Nanobody substitutions against a Flavobacterium isomerase

The target was 5-carboxymethyl-2-hydroxymuconate Delta-isomerase from Flavobacterium. Its site was a surface of loops bordered by helices and strands, with both charged and hydrophobic residues. The binder was a 113-residue nanobody (VHH), numbered sequentially rather than by an antibody scheme.

Target sequence: MPHFIIDCSENVIRLKSADDIMQDVFNAALSTGLFDEAEIKVRINPFSYYNNGNSIKDFIHVFAYIMEGRNVEQKANLSKVIVSKLNRVLPEVPVISINIKDFEKASYFNKTMI

Starting nanobody: QVQLVESGGGLVQPGRSLRLSCAASGYTVSKGAMAWYRQAPGKQRELVASIYRDGSTNYADSVKGRFTISRDNGKNTVYLQMNSLKPEDTAVYYCNVDDDDYWGQGTQVTVSS

Predicted structure:
């Protein structure tokens, strides 16, 4: 079920296409060996309006929502792999970050559970 | 359609071992995360052990060092080897496809003298 939501400044998708950025994040997540390929979900939100410390410098932030059960070391590696990949393909973007949040299994629900 | 069938539960004395099996059909157990959960009477279902696509594993603190999750890709089966069983391990044990949230029907494990 993992969801990777990419927030970025609009200029970022002019530097590299939205599809390619989504594919880069998809491939980085897949490379960790933590997820079923068919379950990885990636999407991107480019922002025209934002404020980063009273500036308009470019940014990328990834919100990663994954199912509980992965440990701290696995999550730390997932974070490192995604940010490192984004830095390699978009070295001109000065702010690149990620956070990981676990979904609680007991409260998770999807259509297959109906 | 995904089906998970747990087996190998039973009544055992403290300190003994059991091996649970989870036979899968309609899902390849090496594709993603597989897990064992357990639910004791009056308690919430809790994660016991997980195995990921790369073969890495995690365990609940209460079972670490006593239980081992493994898989046999040729048989499309996930196992839980349960050693040094204690009365507090008494529960229904469920196999789960973690990322897709498919569950088996469960197998009862009872540890009693």
């Amino acid at each position: 079920m993992p969801h990777f939501i990419i927030d970025c400044s609009e200029n970022v998708i002019r530097l590299k296409s939205a599809d390619d950025i989504m594919q880069d994040v998809f491939n980085a997540a897949l490379s960790t060996g933590l997820f079923d390929e068919a379950e990885i979900k990636v999407r991107i939100n480019p922002f025209s309006y934002y404020n980063n410390g009273n500036s308009i410098k470019d940014f990328i932030h990834v919100f990663a929502y994954i199912m509980e059960g992965r440990n701290v070391e696995q999550k730390a590696n997932l974070s490192k792999v995604i940010v490192s990949k984004l830095n390699r393909v978009l070295p001109e973007v000065p702010v690149i970050s990620i956070n990981i949040k676990d979904f609680e299994k007991a409260s998770y629900f999807n259509k297959t559970m109906i | 359609q995904v089906q998970l069938v747990e087996s190998g539960g039973g009544l055992v004395q403290p300190g003994r071992s059991l091996r649970l099996s989870c036979a899968a059909s309609g899902y390849t157990v090496s594709k993603g995360a597989m897990a064992w959960y357990r639910q004791a009477p009056g308690k919430q279902r809790e994660l016991v052990a997980s195995i990921y696509r790369d073969g890495s594993t995690n365990y609940a603190d209460s079972v670490k060092g006593r239980f081992t999750i493994s898989r046999d890709n040729g048989k499309n089966t996930v196992y839980l080897q349960m050693n040094s069983l204690k009365p507090e391990d008494t529960a229904v044990y469920y196999c789960n496809v973690d990322d897709d949230d498919y569950w088996g029907q469960g197998t009862q494990v009872t540890v009693s003298s």

All structures and binding changes here were predicted by a computational model, and none was observed. Each step made substitutions in the nanobody and compared the result with the parent sequence, the best design up to then.

1. The variant with Ser56 to Gln and Asp99 to Phe was predicted to bind far worse than the parent sequence. In CDR2, Ser56 had hydrogen-bonded to target Gln74. In CDR3, Asp99 had formed a salt bridge with target Arg70, which a phenyl ring cannot do. No reliable pose emerged, so the new contacts were unknown.

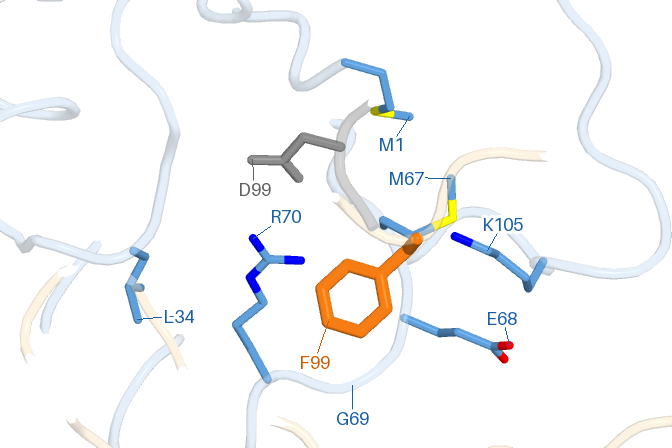
Asp99 to Phe, overlaid on the parent pose near target Met1, Met67 and Arg70, with the old side chain gray, the new one orange and target residues blue. Each close-up shows one of several predicted models, with close polar atoms joined by dashes; the description keeps to bonds found in a majority of the models.

2. Tyr52 to Asn, Asn58 to Lys and Asp100 to Ser were predicted to impair binding severely. The variant could not be placed with confidence. Tyr52 had packed against target Leu34, Arg70 and Gln74, while Asn58 had hydrogen-bonded to target Gly69, Asn71 and Gln74. Losing both CDR2 supports may have outweighed removing the charge of Asp100 from beside target Glu39.

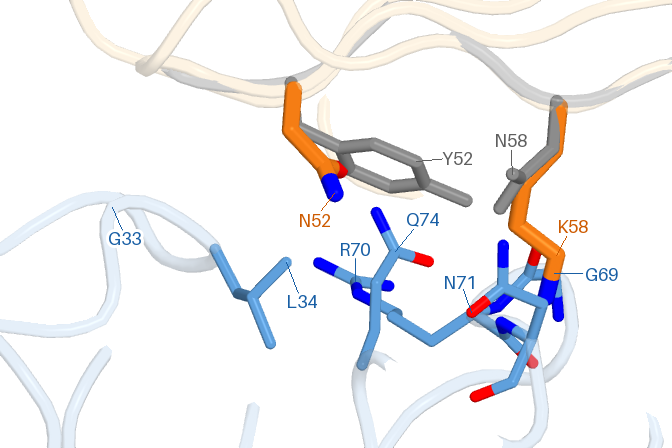
Tyr52 to Asn and Asn58 to Lys, overlaid on the parent pose near target Leu34, Arg70, Asn71 and Gln74.

3. In this model, Tyr52 to Phe, Asp98 to Met and Asp100 to Gly appeared to leave the nanobody better at binding. Phe52 kept the ring packing, though not the hydrogen bonds to the backbone of target Gly69 and Arg70. Met98 still lay against target Met67 but gave up salt bridges to target Arg70 and Lys105. Gly100 removed an acid from beside target Glu39, and less repulsion may have paid for those losses. All three were carried forward.

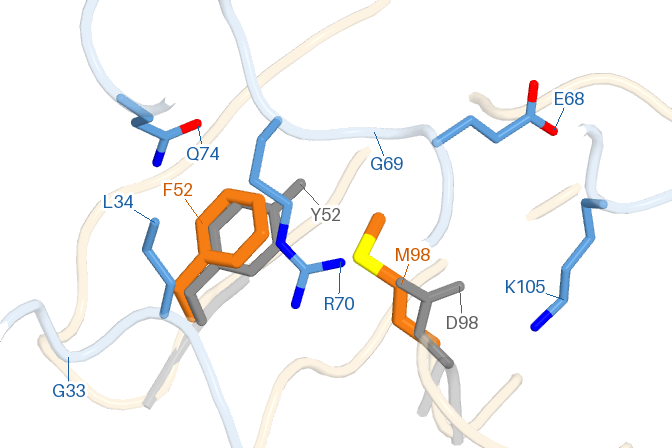
Tyr52 to Phe and Asp98 to Met, with target Leu34, Arg70, Gln74 and Lys105.

4. Ser56 to Gly and Asp101 to Glu left predicted binding about as it was. Gly56 lost the hydrogen bond to target Gln74, while the longer Glu101 stayed against target Met113 and added a hydrogen bond to target Thr112. The effects may have cancelled, or both may have been small. The parent sequence was retained.

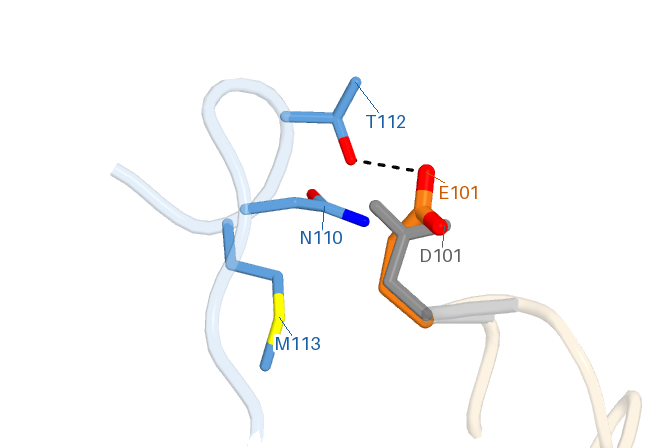
Asp101 to Glu, with target Asn110, Thr112 and Met113.

5. Against the parent sequence, the variant with Ser50 to Thr, Arg53 to Leu and Asp99 to Met was far inferior in computed binding. Ser50 had only grazed target Gly69, but Arg53, in CDR2, had hydrogen-bonded to the backbone of target Leu30 and Phe35, and Asp99 had paired with target Arg70. Hydrophobic side chains could replace neither polar interaction, which may explain why no dependable pose was found.

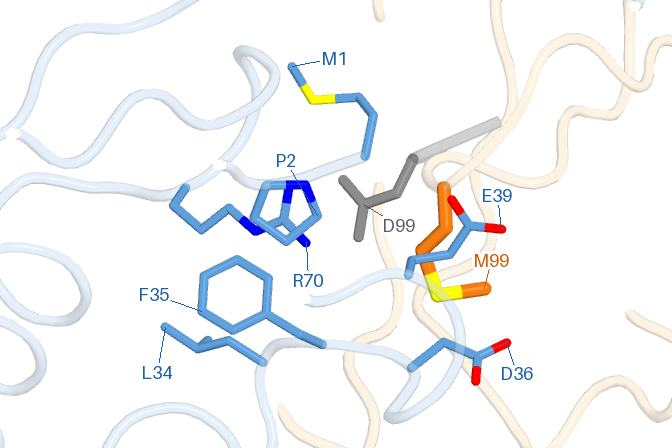
Asp99 to Met, overlaid on the parent pose near target Met1, Glu39 and Arg70.

6. Phe52 to Glu, Arg53 to Ile and Ser56 to Asn were expected to weaken binding greatly. The model settled on no clear pose. An acid was presumably a poor substitute for the ring against target Leu34, and isoleucine had no side-chain donors for the target backbone that Arg53 had bound.

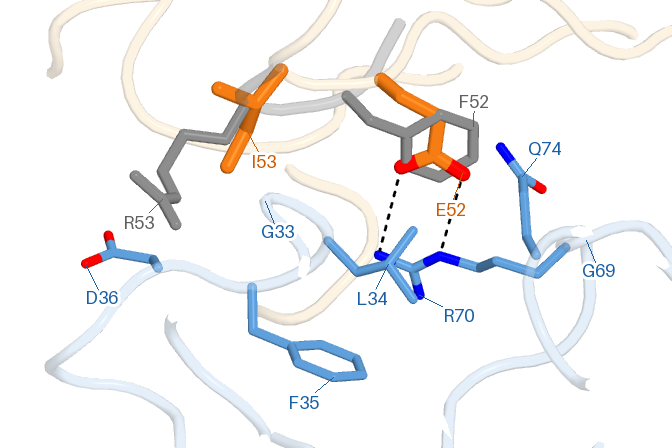
Phe52 to Glu and Arg53 to Ile, with target Gly33, Leu34, Phe35 and Arg70.

7. In the model, Arg53 to Lys, Asn96 to Gln and Gly100 to Lys left the nanobody much worse at binding. Lys53 stayed against target Gly33 but lost the hydrogen bonds to target Leu30 and Phe35, suggesting that positive charge could not stand in for arginine's branched set of donors. Gln96, in CDR3, lost the hydrogen bond to target Lys105. A new salt bridge from Lys100 to target Glu39 did not compensate.

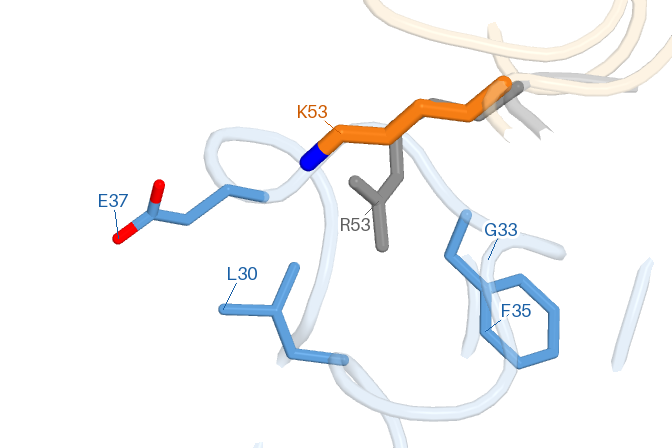
Arg53 to Lys, with target Leu30, Gly33 and Phe35.

8. Asp54 to Asn, Asn58 to Ser and Asp101 to Phe sharply weakened predicted binding. Asn54 added a hydrogen bond to the backbone of target Thr32, and Phe101 packed against target Met67, Lys105, Tyr108 and Met113. However, the shorter Ser58 kept its bond to target Gly69 while losing Asn71 and Gln74, and the nanobody's Asn96 released target Lys105. The lost hydrogen bonds may have mattered more than the added packing.

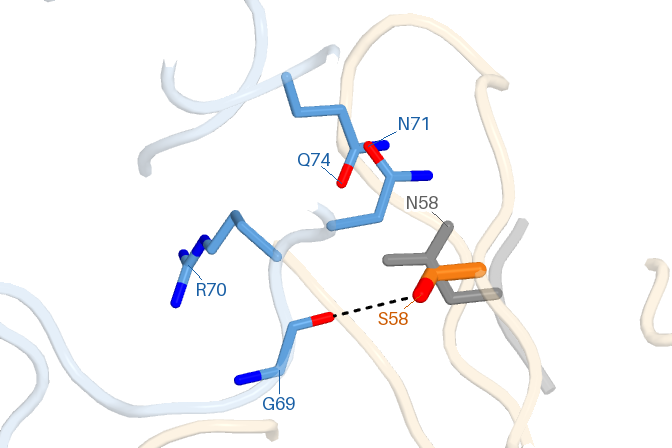
Asn58 to Ser, with target Gly69, Asn71 and Gln74.

9. The variant with Ser50 to Met, Phe52 to Val and Ser56 to Lys was predicted to be far inferior to the parent sequence. Its pose was too uncertain to read. Valine probably covered less of target Leu34 and Arg70 than the ring had, and the longer residues at 50 and 56 may have fitted poorly near target Gly69 and Gln74.

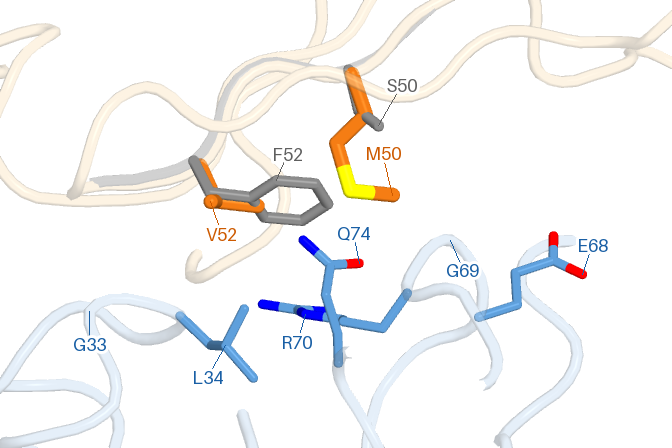
Phe52 to Val and Ser50 to Met, overlaid on the parent pose near target Leu34, Gly69 and Arg70.

10. Lys31 to Trp and Asn58 to Gly badly impaired modelled binding. In CDR1, Lys31 had formed a salt bridge with target Asp36, whereas tryptophan only brushed that loop. Gly58 kept none of the hydrogen bonds to target Gly69, Asn71 and Gln74. Either loss could have contributed.

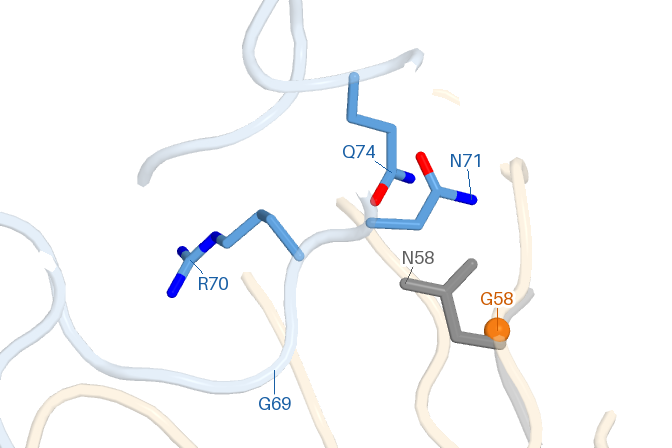
Asn58 to Gly, with target Gly69, Asn71 and Gln74.

11. In this model, Arg53 to Ile and Asn58 to Asp appeared to make binding far poorer. No trustworthy pose resulted. Isoleucine again removed the donors facing target Leu30 and Phe35. Aspartate matched asparagine in size but lacked the amide group that could donate to the backbone of target Gly69.

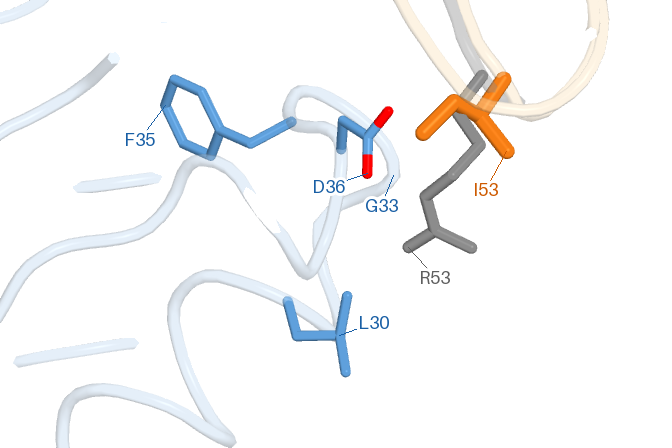
Arg53 to Ile, with target Leu30, Gly33 and Phe35.

12. Tyr27 to His, Arg53 to Ser and Asn58 to His greatly reduced predicted binding. The variant's position on the target was unresolved. Tyr27, in CDR1, had hydrogen-bonded to target Asp36, and the other two had bound the target loops around Phe35 and Gly69. All three replacements were polar, so reach and geometry presumably mattered as well as polarity.

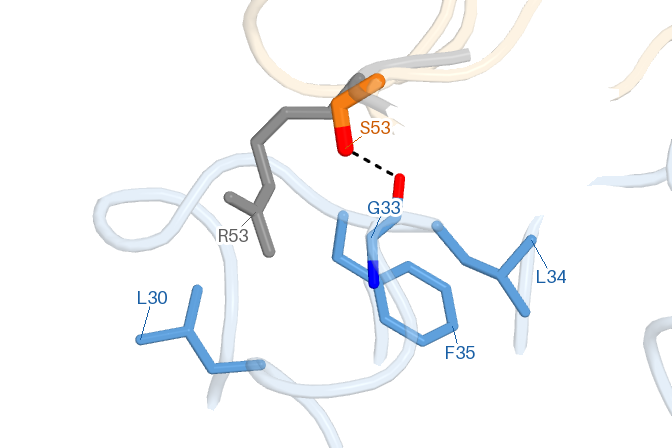
Arg53 to Ser, with target Leu30, Gly33 and Phe35.

13. Compared with the parent sequence, the variant with Lys31 to Ile, Ser50 to Leu and Asp54 to Phe had far weaker computed binding. It gave no credible pose. Isoleucine could not keep the salt bridge to target Asp36, and a bulky ring may have disturbed the close backbone pairing of position 54 with target Gly33.

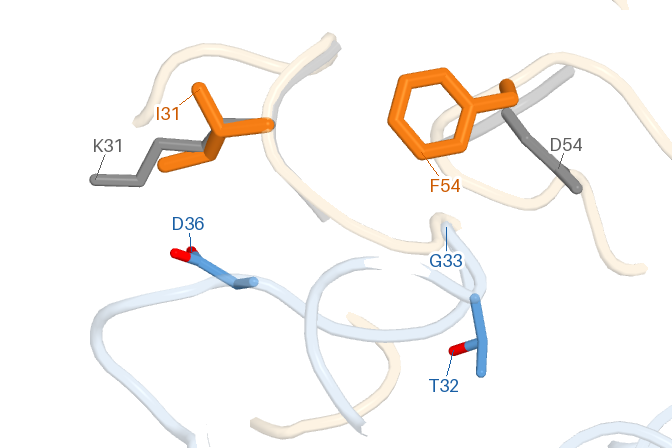
Asp54 to Phe and Lys31 to Ile, overlaid on the parent pose near target Thr32, Gly33 and Asp36.

14. Ser56 to Gln, Asn96 to Asp and Asp101 to Arg were predicted to improve binding. Gln56 kept the hydrogen bond to target Gln74 and also reached the backbone of target Thr32. Asp96 turned a hydrogen bond with target Lys105 into a salt bridge. Arg101 stayed against target Met113 and bonded to the backbone of target Lys105, Ala106 and Tyr108. Any of these could have helped, and all three were carried forward. The fit of Gln56 here suggested that Phe99 had been the greater problem in step 1.

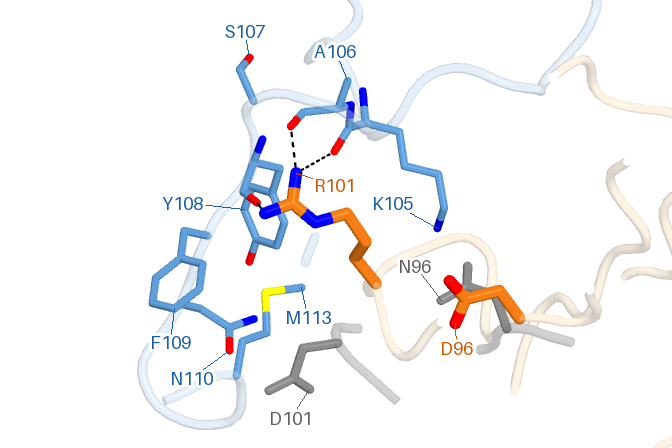
Asp101 to Arg and Asn96 to Asp, with target Lys105, Ala106, Tyr108 and Met113.

15. In the model, Asp99 to Tyr and Arg101 to Met left the nanobody worse at binding. Tyr99 packed against target Met1 and Glu39, removing a like-charge pairing with the latter but also the salt bridge to target Arg70. Met101 lost arginine's backbone hydrogen bonds and made only glancing contact. New bonds elsewhere, including one from framework Tyr37 to target Glu68, apparently fell short of compensating.

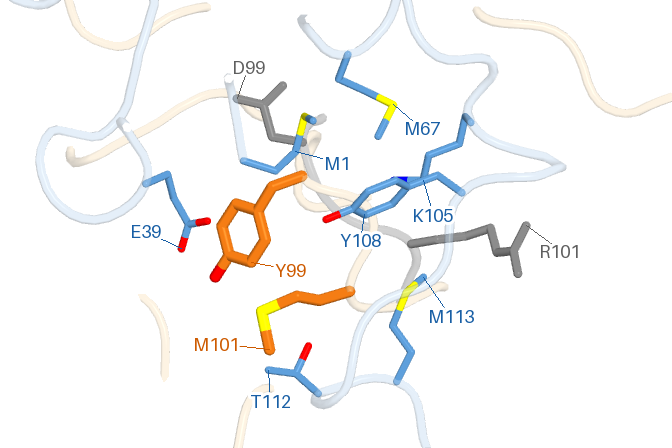
Asp99 to Tyr and Arg101 to Met, with target Met1, Glu39, Lys105 and Met113.

16. Arg53 to Tyr, Arg101 to Asn and Tyr102 to Val weakened predicted binding by a wide margin. Tyr53 and Asn101 still packed against target Gly33 and Met113 respectively, but neither reproduced arginine's side-chain bonds to the target backbone. Val102 lost the hydrogen bond to target Thr112. The damage was probably shared between CDR2 and CDR3.

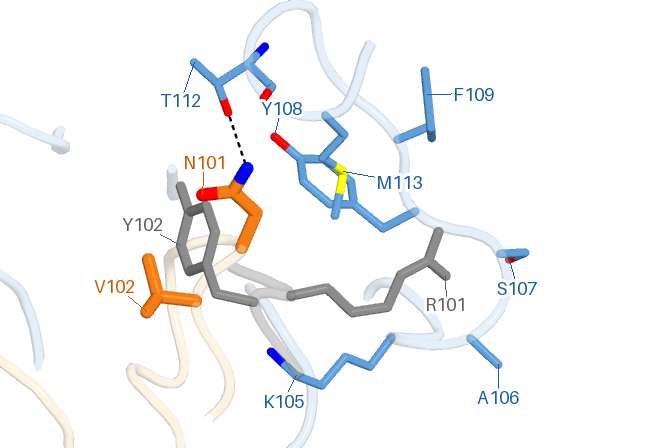
Arg101 to Asn and Tyr102 to Val, with target Lys105, Tyr108, Thr112 and Met113.

17. The variant with Met98 to Glu and Gly100 to Arg was predicted to bind better than the parent sequence. Glu98 packed against target Met67 and formed a salt bridge with target Arg70 as Asp99 lost its own, though Glu98 also lay near the like charge of target Glu39. Arg100 kept the backbone bond to target Lys105 and added packing on target Thr112. Its charge may also have eased the clustering of acids. Both were carried forward, their separate contributions unknown.

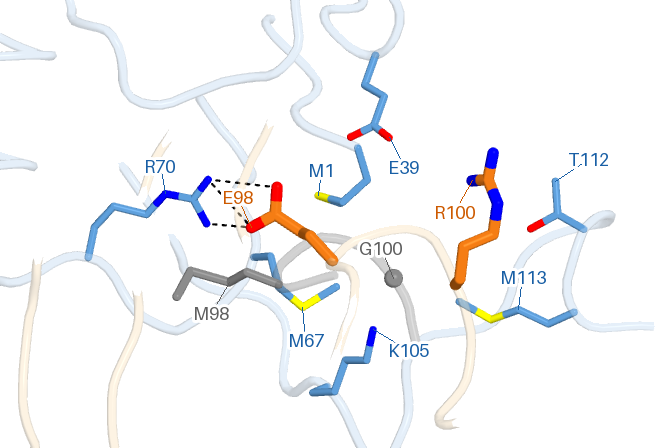
Met98 to Glu and Gly100 to Arg, with target Glu39, Met67, Arg70 and Thr112.

18. Arg53 to Phe and Thr57 to Ile were expected to impair binding heavily. Phe53 made only faint contact with target Gly33 and Phe35, without arginine's hydrogen bonds, and Ile57 lost a backbone bond to target Gln74. The nanobody's Tyr27 and Gln56 also lost their bonds to target Asp36 and Gln74, suggesting a wider loosening.

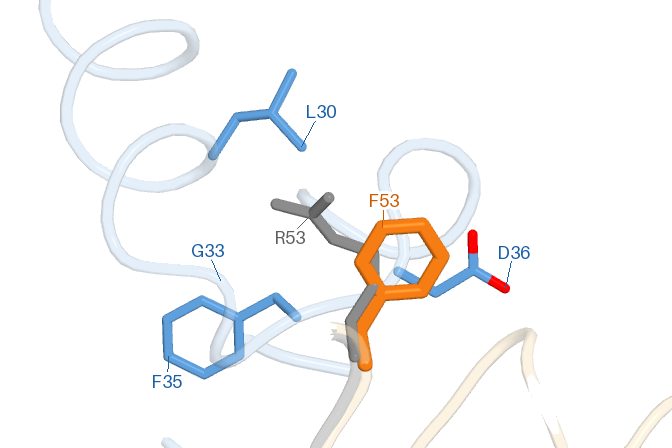
Arg53 to Phe, with target Leu30, Gly33 and Phe35.

19. In this model, Phe52 to Leu, Arg53 to Tyr and Arg101 to Thr appeared to leave binding much weaker. No convincing pose was obtained. Arg101 had by then only packed against target Met113, so losing the ring against target Leu34 and Arg70 and the bonds to target Leu30 and Phe35 seemed the likelier cause.

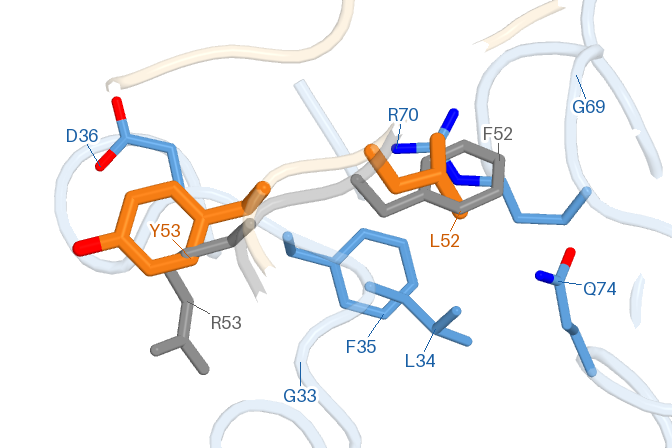
Arg53 to Tyr and Phe52 to Leu, with target Gly33, Leu34, Phe35 and Arg70.

The best design came from step 17. It had a confidently modelled interface and was predicted to bind far better than the starting nanobody. It carried Tyr52 to Phe, Ser56 to Gln, Asn96 to Asp, Asp98 to Glu (by way of Met), Asp100 to Arg (by way of Gly) and Asp101 to Arg.

Final nanobody: QVQLVESGGGLVQPGRSLRLSCAASGYTVSKGAMAWYRQAPGKQRELVASIFRDGQTNYADSVKGRFTISRDNGKNTVYLQMNSLKPEDTAVYYCDVEDRRYWGQGTQVTVSS

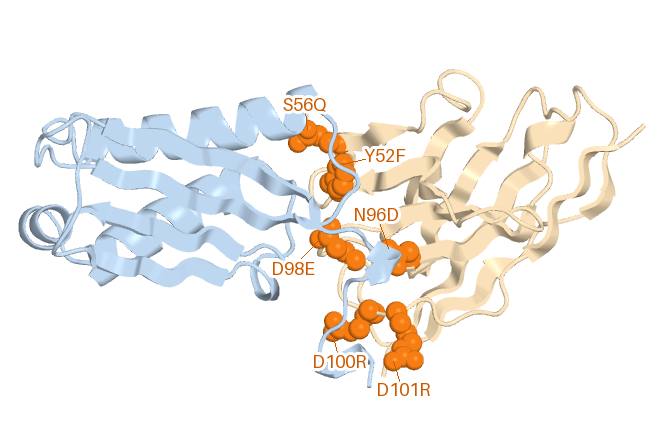
The final complex, with the target pale blue, the nanobody pale orange and side chains that differ from the start shown as orange spheres.

Because substitutions always came in groups, the preferences at single positions were inferences. In CDR2, the predictions favored an aromatic ring at 52 against target Leu34 and Arg70, arginine at 53 for the backbone of target Leu30 and Phe35, and asparagine at 58 for target Gly69 and Asn71. Glutamine at 56 suited target Thr32 and Gln74. Every variant that replaced Arg53 or Asn58, or put a non-aromatic residue at 52, had far weaker predicted binding.

In CDR3, the predictions favored acids at 96 and 98, opposite target Lys105 and Arg70. They also favored keeping Asp99, which in the final design hydrogen-bonded to target Tyr108 and Asn110, and placing arginines at 100 and 101 against target Thr112 and Met113. They argued against an additional acid at 100 near target Glu39, against bulkier residues at 50, and against trading hydrogen bonds or salt bridges for hydrophobic bulk at 31, 53 or 99.